Side-chain replacements in a minibinder against a nuclear transport factor 2 family protein

The binder covered a largely aromatic surface of its target, a nuclear transport factor 2 family protein from Bacteroidota. Helices and strands formed a pocket there, bordered by glutamates, a tryptophan-bearing loop and the target's C-terminal tail. All structures and outcomes here were computed, by predicting each complex and scoring its interface, and none was measured.

Target sequence: MTDNEIKEQLDGMLTMVHNGEILEAIDKYYHDELVTQEGVNGEPLVGGKKAYLEGYKEFLENMSRVTTFKGTPGLTGVNVSTIGWELDFDNKLPQWGTVNFNELAVQEWKDGKIYRETYFYKPE

Starting binder, 63 residues: FGTSRMLKIMRLVKRIKRELGVEPSEVGKEAKRLFQSSAGMTDKEFEEAIEEFFEKVKKAKEQ

Computed backbone of the complex, before any changes:
Amino acid sequence: MTDNEIKEQLDGMLTMVHNGEILEAIDKYYHDELVTQEGVNGEPLVGGKKAYLEGYKEFLENMSRVTTFKGTPGLTGVNVSTIGWELDFDNKLPQWGTVNFNELAVQEWKDGKIYRETYFYKPE
Amino acid sequence: FGTSRMLKIMRLVKRIKRELGVEPSEVGKEAKRLFQSSAGMTDKEFEEAIEEFFEKVKKAKEQ
């Protein structure tokens, strides 16, 4: 995929996420054989999009409210993209309080879909 | 957006309540710190940190 084709796909995906269509966006834009990884030291999780969606449903069910879930596209290149995520939410374990969280996600594209996604967030 | 490690921490807090009778309010801040410190860990190190956390709470409860 070209740089411009990836930008168009990301804009479509982020529009859906910002409208609250999070699971639908994952289903539309992510590859069936999706691989995810926590930083460079995590193991690739190879359960595909289906497993990712199941985990995401559980994650969303644990939240009492989400005040921010915003992705800002970063650099794009041939078959690669980045998104800066900002997330503010309360979970159903209220002693955790409001979680404010920032993450850099790096995507690799295959067959017009996000095939690999790696997450980077700061310690502490 | 990556959810895997945050979800495992949520499950840890639920397990602590279910198995040890300790309320989430008593461990939530420490559980949040575990999540925040996990960014550089391997998955093995993270799983070990989860079990270490559980065992510390269990030992404190037995006192």

At the start, the binder's Phe1 sat in the pocket. Its first helix lay along the target's Tyr56, Glu58, Phe59 and Asn62, and its second ran past target Trp96 toward the tail. Every replacement below was made in the binder.

The first mutant had glycine in place of Lys14, asparagine in place of Ser38 and glycine in place of Met41. Lys14 had hydrogen-bonded to target Asn62, while Ser38 grazed target Tyr121 and Met41 grazed target Asn41 and Gly42. It scored below the starting sequence, which remained the working design. No reliable pose emerged, so loss of the lysine's bond is only a possible cause.

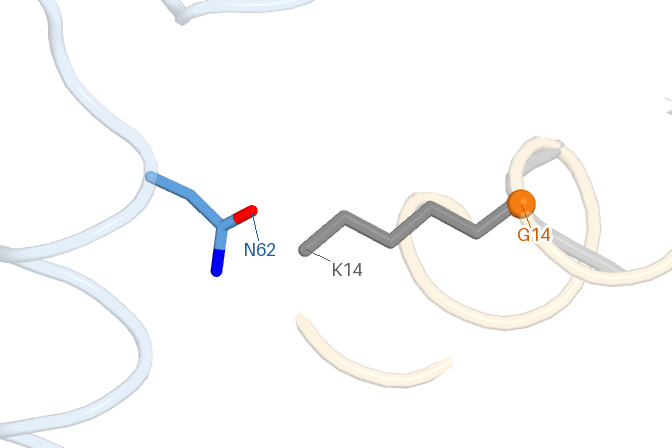
Glycine in place of Lys14, overlaid on the earlier pose near target Asn62, with the old side chain gray, the new residue orange and the target blue. Here and below, any dashes link polar atoms that lie close in one sampled model; the description keeps to bonds found in a majority of the models.

Next came arginine in place of Phe1, tyrosine in place of Arg11, leucine in place of Val13 and serine in place of Asp43. On the target, Phe1 had nestled against Phe69, Trp85, Leu87 and Phe101, Arg11 had paired with Glu58, Val13 had touched Leu93, and Asp43 had bonded to the Glu43 backbone. Predicted affinity decreased. The binder's placement was uncertain, though a charge plausibly suited the greasy pocket poorly.

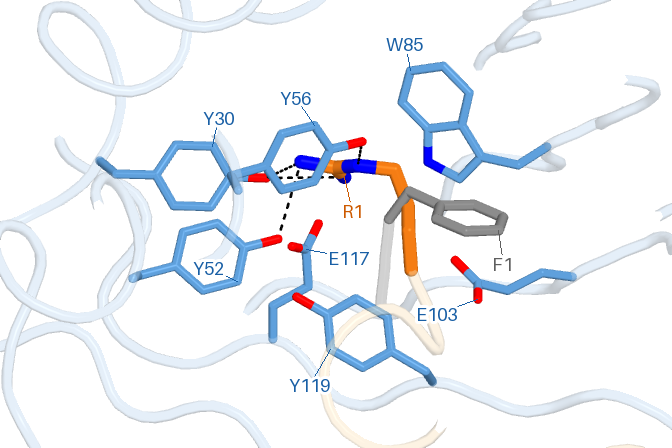
Arginine in place of Phe1, with target Tyr52, Trp85 and Glu103.

Tyrosine in place of the pocket residue Phe1 was paired with glutamate in place of Arg5, which had rested on target Glu38. This mutant scored below the working design and gave no dependable pose. A buried hydroxyl or repulsion between the glutamates could have been responsible.

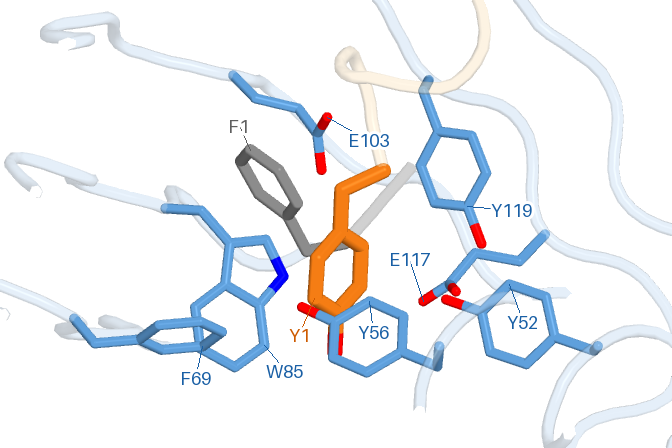
Tyrosine in place of Phe1, among target Tyr56, Phe69 and Trp85.

Asparagine in place of Thr42 altered a loop residue that only brushed target Asn41. Predicted affinity was essentially unchanged, and the replacement was not kept. Asparagine made the same glancing contact, suggesting that either small polar residue could serve.

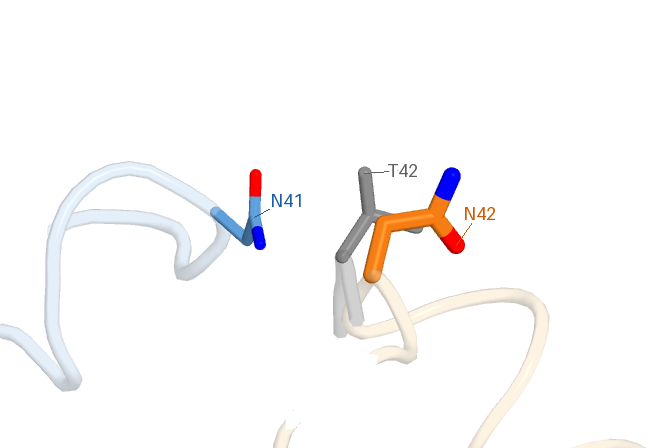
Asparagine in place of Thr42, beside target Asn41.

Another mutant carried asparagine in place of Leu7, tyrosine in place of Lys32, phenylalanine in place of Ser38 and lysine in place of Ala39. Leu7 had lain against target Gly55 and Glu58, Lys32 against target Trp96, and the other two by target Tyr121. It scored below the working design. Without a trustworthy pose, the cause remained open.

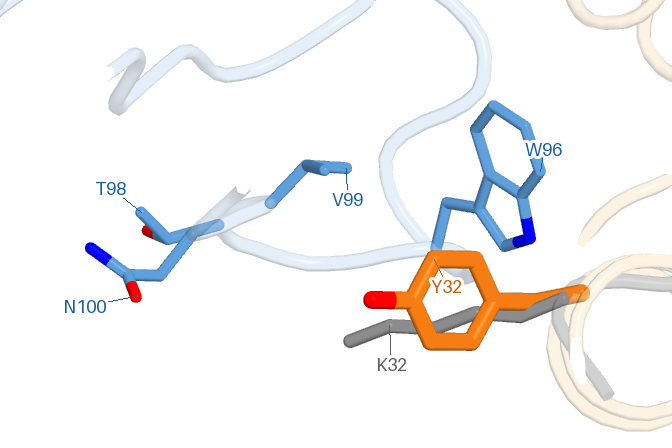
Tyrosine in place of Lys32, overlaid on the earlier pose near target Trp96 and Val99.

Arginine in place of Phe1 was then combined with glutamate in place of Ile9 and alanine in place of Ser25. Phe1 had occupied the pocket, Ile9 had touched target Trp96, and Ser25 had skimmed target Gln95. Predicted affinity decreased, and the binder could not be placed reliably. Putting charges at two hydrophobic contacts was a likely burden.

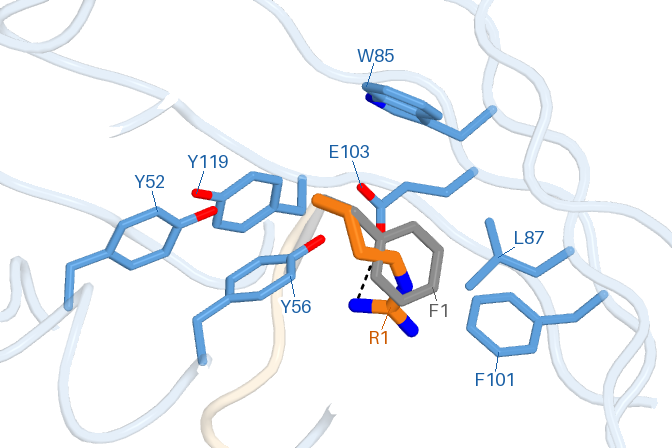
Arginine in place of Phe1, with target Trp85, Leu87 and Phe101.

Valine in place of Ile9 came with leucine in place of Ala39, a second-helix residue that had touched target Tyr121 and Pro123. The mutant scored above the working design and succeeded it. Val9 had no steady hold on target Trp96, but Leu39 kept alanine's partners and added target Phe120. The larger side chain probably filled space beside the tail, although this pair alone could not show that.

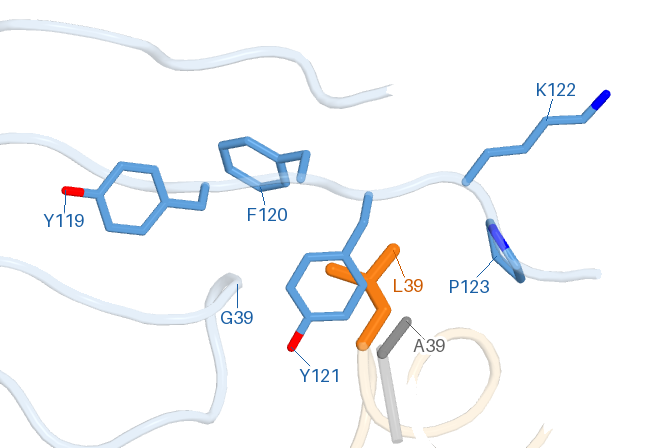
Leucine in place of Ala39, with target Phe120, Tyr121 and Pro123.

The next mutant had methionine in place of Phe1, arginine in place of Gly2, and phenylalanine in place of both Met10 and Gln36. Beside the pocket-bound Phe1, the Gly2 backbone had bonded to target Glu103. Met10 had contacted target Phe59, Asn62 and Phe89, and Gln36 target Glu124. Predicted affinity decreased. No convincing pose was found, so crowding by the bulkier residues is a guess.

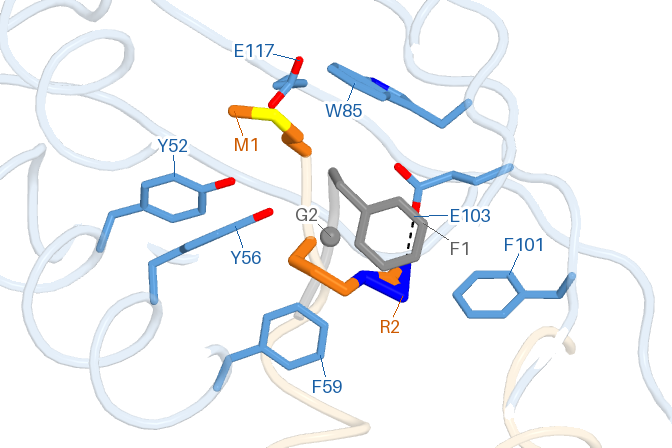
Methionine in place of Phe1 and arginine in place of Gly2, near target Tyr56, Trp85 and Glu103.

Methionine in place of Phe1 was also tried with serine in place of Gly2 and arginine in place of Gly40, whose backbone had bonded to target Asn41. Predicted affinity increased, and all three were carried forward. In a shifted pose, Met1 filled the pocket, while Ser2 kept the backbone bond to target Glu103, hydrogen-bonded to target Glu38 and touched target Tyr119. Arg40 formed a salt bridge with target Glu124. The new polar contacts seemed well matched to these acidic residues, but their separate contributions were unresolved.

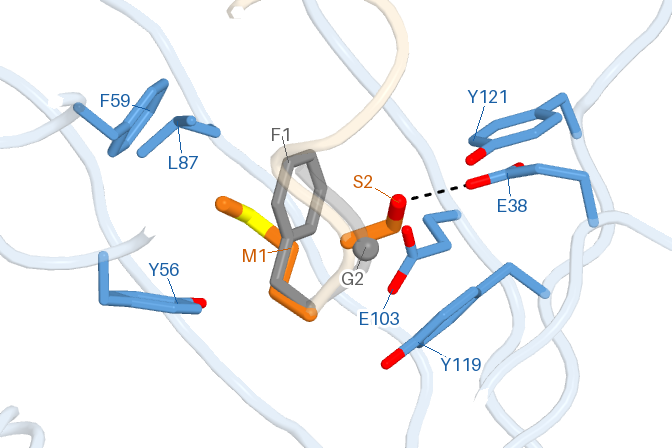
Methionine in place of Phe1 and serine in place of Gly2, with target Glu38, Leu87, Glu103 and Tyr119.

In the second helix, threonine went in place of Ser25 and tryptophan in place of Lys32. Ser25 had touched target Pro94, and Lys32 had hydrogen-bonded to the backbone of target Trp96 and Thr98. The pair scored below the working design. Thr25 now met target Gln95, and Trp32 lay against target Phe89, Trp96, Val99 and Phe101. The added packing may not have repaid the lost hydrogen bonds.

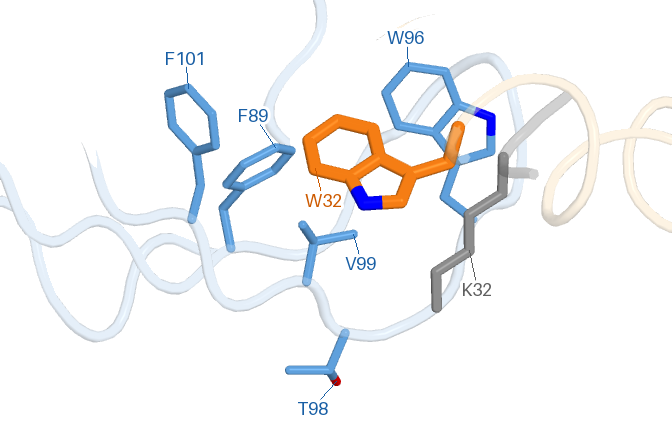
Tryptophan in place of Lys32, with target Phe89, Trp96 and Thr98.

Glycine in place of Arg40 restored the original residue where arginine had paired with target Glu124. Predicted affinity decreased sharply. Gly40 regained its backbone bond to target Asn41 but had no side chain to reach the tail. Arginine clearly mattered in this design, probably through that contact and perhaps because glycine also loosens a helix.

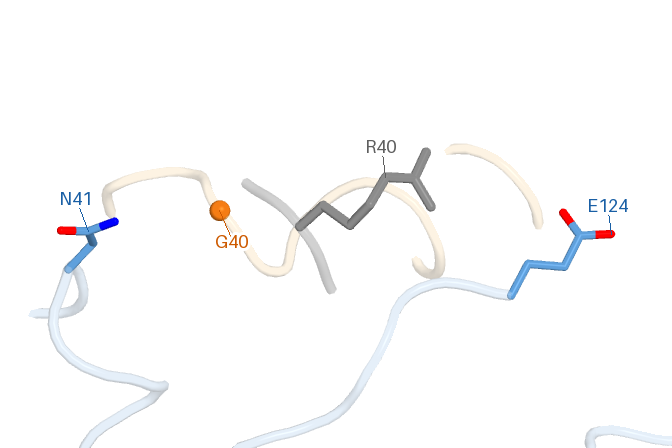
Glycine in place of Arg40, with target Asn41 and Glu124.

Serine in place of Ala31 added a hydroxyl to a second-helix residue resting on target Trp96. It scored above the working design and was kept. Ser31 hydrogen-bonded to that tryptophan with no other contacts changing, so the gain likely came from adding a polar partner with very little extra bulk.

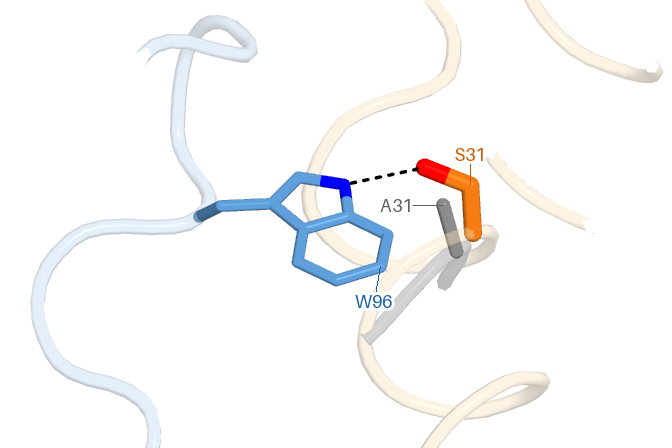
Serine in place of Ala31, beside target Trp96.

Alanine in place of Leu39 shortened a side chain that by then lay against target Phe101 and Tyr121. This mutant scored far below the working design. Alanine touched target Tyr121 and Pro123 but no longer reached Phe101. Hydrophobic bulk evidently mattered here, supporting leucine as the useful half of the earlier pair.

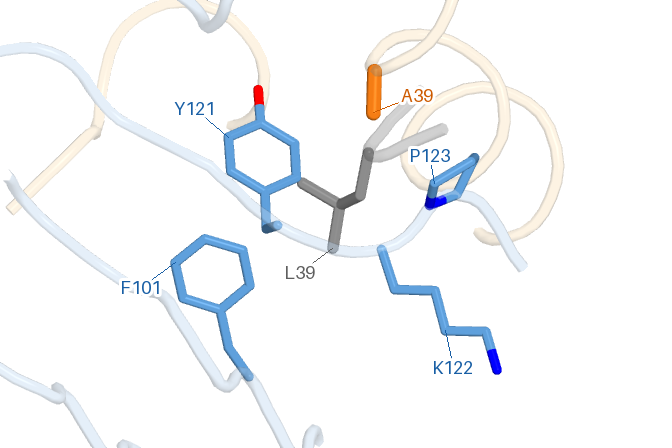
Alanine in place of Leu39, with target Phe101, Tyr121 and Pro123.

Valine in place of Thr3, asparagine in place of Met10, tryptophan in place of Arg11 and serine in place of Asp43 came together. On the target, Thr3 had touched Tyr56 and Phe59, Met10 had touched Asn62 and Leu93, Arg11 had paired with Glu58, and Asp43 had bonded to the Glu43 backbone. The decrease in predicted affinity was large. Val3 kept threonine's partners, but Asn10 and Ser43 scarcely reached theirs, and Trp11 offered a hydrogen bond instead of a salt bridge. Several losses probably added up.

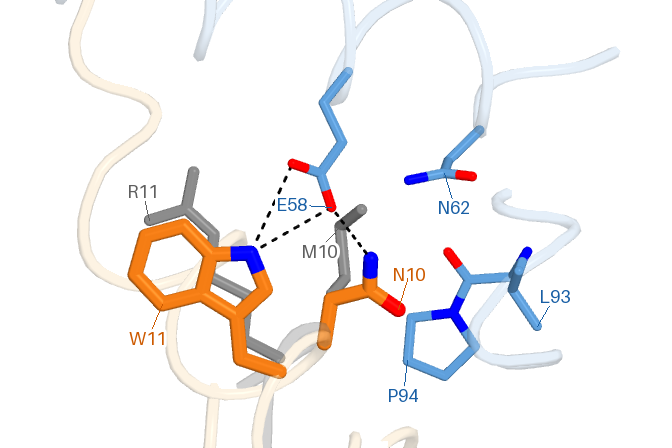
Asparagine in place of Met10 and tryptophan in place of Arg11, near target Glu58, Asn62 and Leu93.

Glutamine in place of Thr3 lengthened the residue against target Tyr56 and Phe59. It scored below the working design. Gln3 gained a hydrogen bond to the target's Tyr52 backbone, but binder Met1 lost its bond to target Tyr56 and its contact with target Phe59 and Leu87. The longer neighbor appeared to disturb methionine's seat in the pocket.

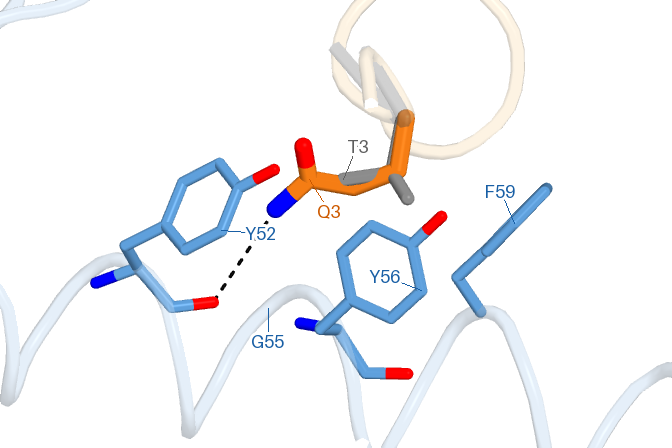
Glutamine in place of Thr3, with target Tyr52, Tyr56 and Phe59.

A further mutant had alanine in place of Ser4, valine in place of Met6, histidine in place of Arg40 and arginine in place of Lys56. On the target, Ser4 had grazed Glu38 and Leu45, Met6 had contacted Phe59, Phe89, Trp96 and Val99, and Arg40 had engaged Lys122 and Glu124. Binder Lys56 had no steady partner. Predicted affinity increased, making this the working design. Val6 kept the aromatic contacts, and His40 lay against target Pro123 and Glu124, so the salt bridge was apparently dispensable. The contacts did not explain the gain.

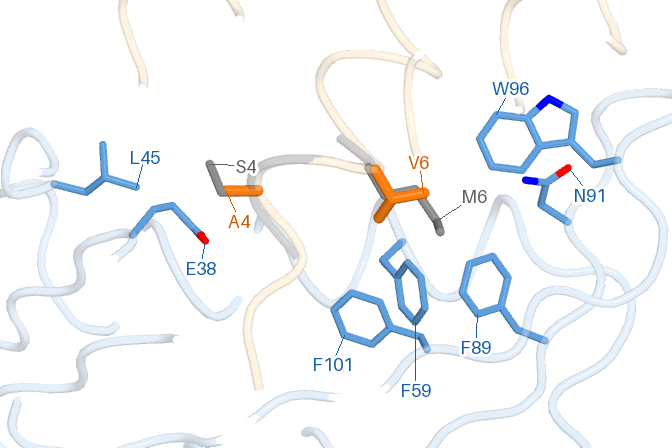
Valine in place of Met6 and alanine in place of Ser4, near target Glu38, Phe59, Phe89 and Trp96.

Phenylalanine in place of Met1 was joined by glutamine in place of Arg5 and isoleucine in place of Lys32. Met1 had filled the pocket, Arg5 had leaned on target Glu38, and Lys32 had bonded to the target's Trp96 backbone. The mutant scored far below the working design, with no reliable pose. Phenylalanine had fitted earlier designs, so it could not simply be blamed, and losing two positive charges near an acidic surface may have contributed.

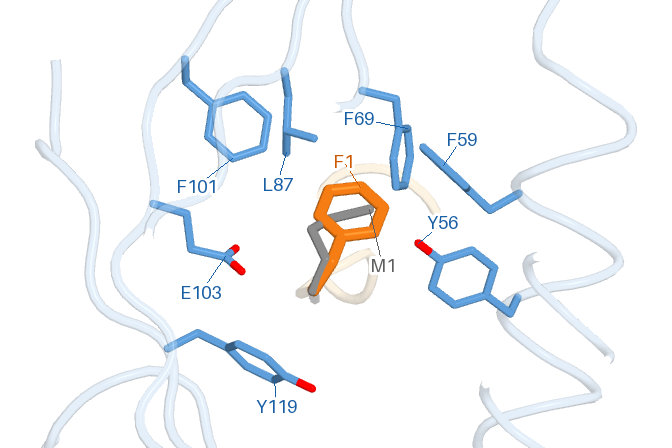
Phenylalanine in place of Met1, among target Tyr56, Phe69 and Phe101.

Valine in place of Thr3 was next paired with histidine in place of Met10. Thr3 had touched target Tyr56 and Phe59, and Met10 target Asn62, Met63 and Asn91. Predicted affinity decreased. Val3 retained its partners and His10 met target Asn62 and Leu93, while binder Met1 and Val6 lost some packing. Either replacement could have nudged the first helix.

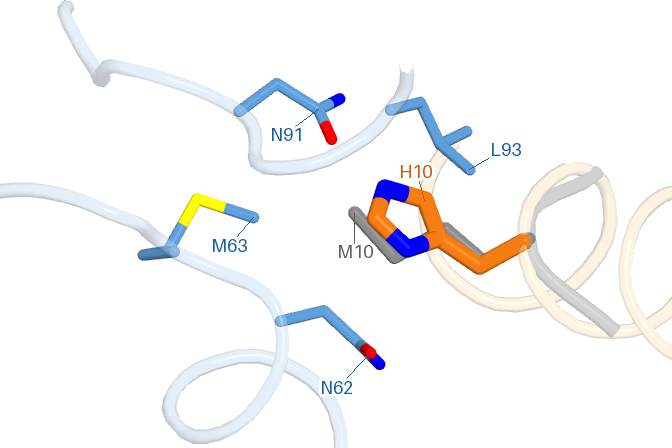
Histidine in place of Met10, with target Asn62, Met63, Asn91 and Leu93.

Another mutant combined leucine in place of Met1, histidine in place of Arg11, isoleucine in place of Ser31 and aspartate in place of Lys32. Met1 had held the pocket, Arg11 had paired with target Glu58, and the other two had hydrogen-bonded to target Trp96. It scored below the working design. Leu1 still filled the pocket and Asp32 bonded to the tryptophan, but the salt bridge was gone, as were the bonds from binder positions 28 and 31 to target Trp96. Those polar losses were a plausible cause.

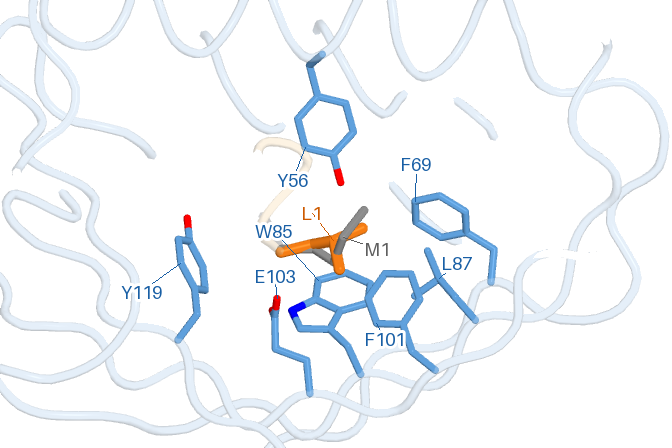
Leucine in place of Met1, among target Phe69, Trp85 and Leu87.

The best design overall carried Met1, Ser2, Ala4, Val6, Val9, Ser31, Leu39, His40 and Arg56. It scored far above the start, and its interface was predicted with confidence.

Final binder: MSTARVLKVMRLVKRIKRELGVEPSEVGKESKRLFQSSLHMTDKEFEEAIEEFFERVKKAKEQ

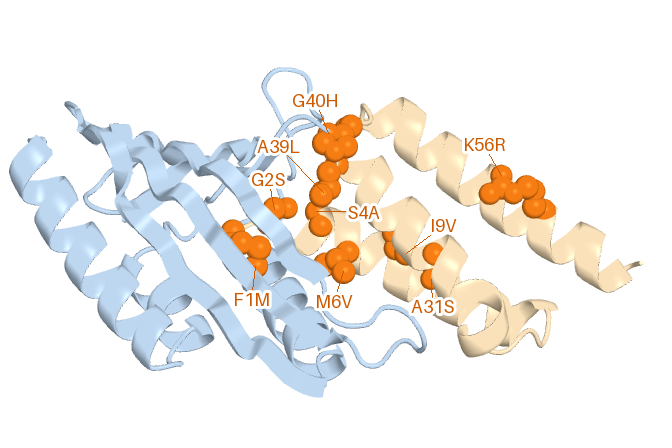
The final complex, with the target pale blue, the binder pale orange and side chains that differ from the start as orange spheres.

The predictions most clearly favored leucine at binder position 39 against target Phe101 and Tyr121, a small hydrogen-bonding serine at 31 beside target Trp96, and a side chain at 40 that reached target Glu124, as arginine and histidine both did. Each of these positions was tested by a single replacement. With less certainty, because the replacements came in groups, they favored a hydrophobic residue such as methionine in the pocket at 1, serine at 2, nonpolar packing at 6 and 10, arginine at 11 opposite target Glu58, and lysine at 32 against the target's tryptophan loop.

They disfavored alanine at 39, glycine at 40 and glutamine at 3. Every mutant that put arginine or tyrosine at position 1, or replaced Met10, Arg11 or Lys32, also scored lower, though always alongside other changes. Extra contacts were a poor guide by themselves, as glutamine at 3 and tryptophan at 32 both gained packing in mutants whose predicted affinity decreased.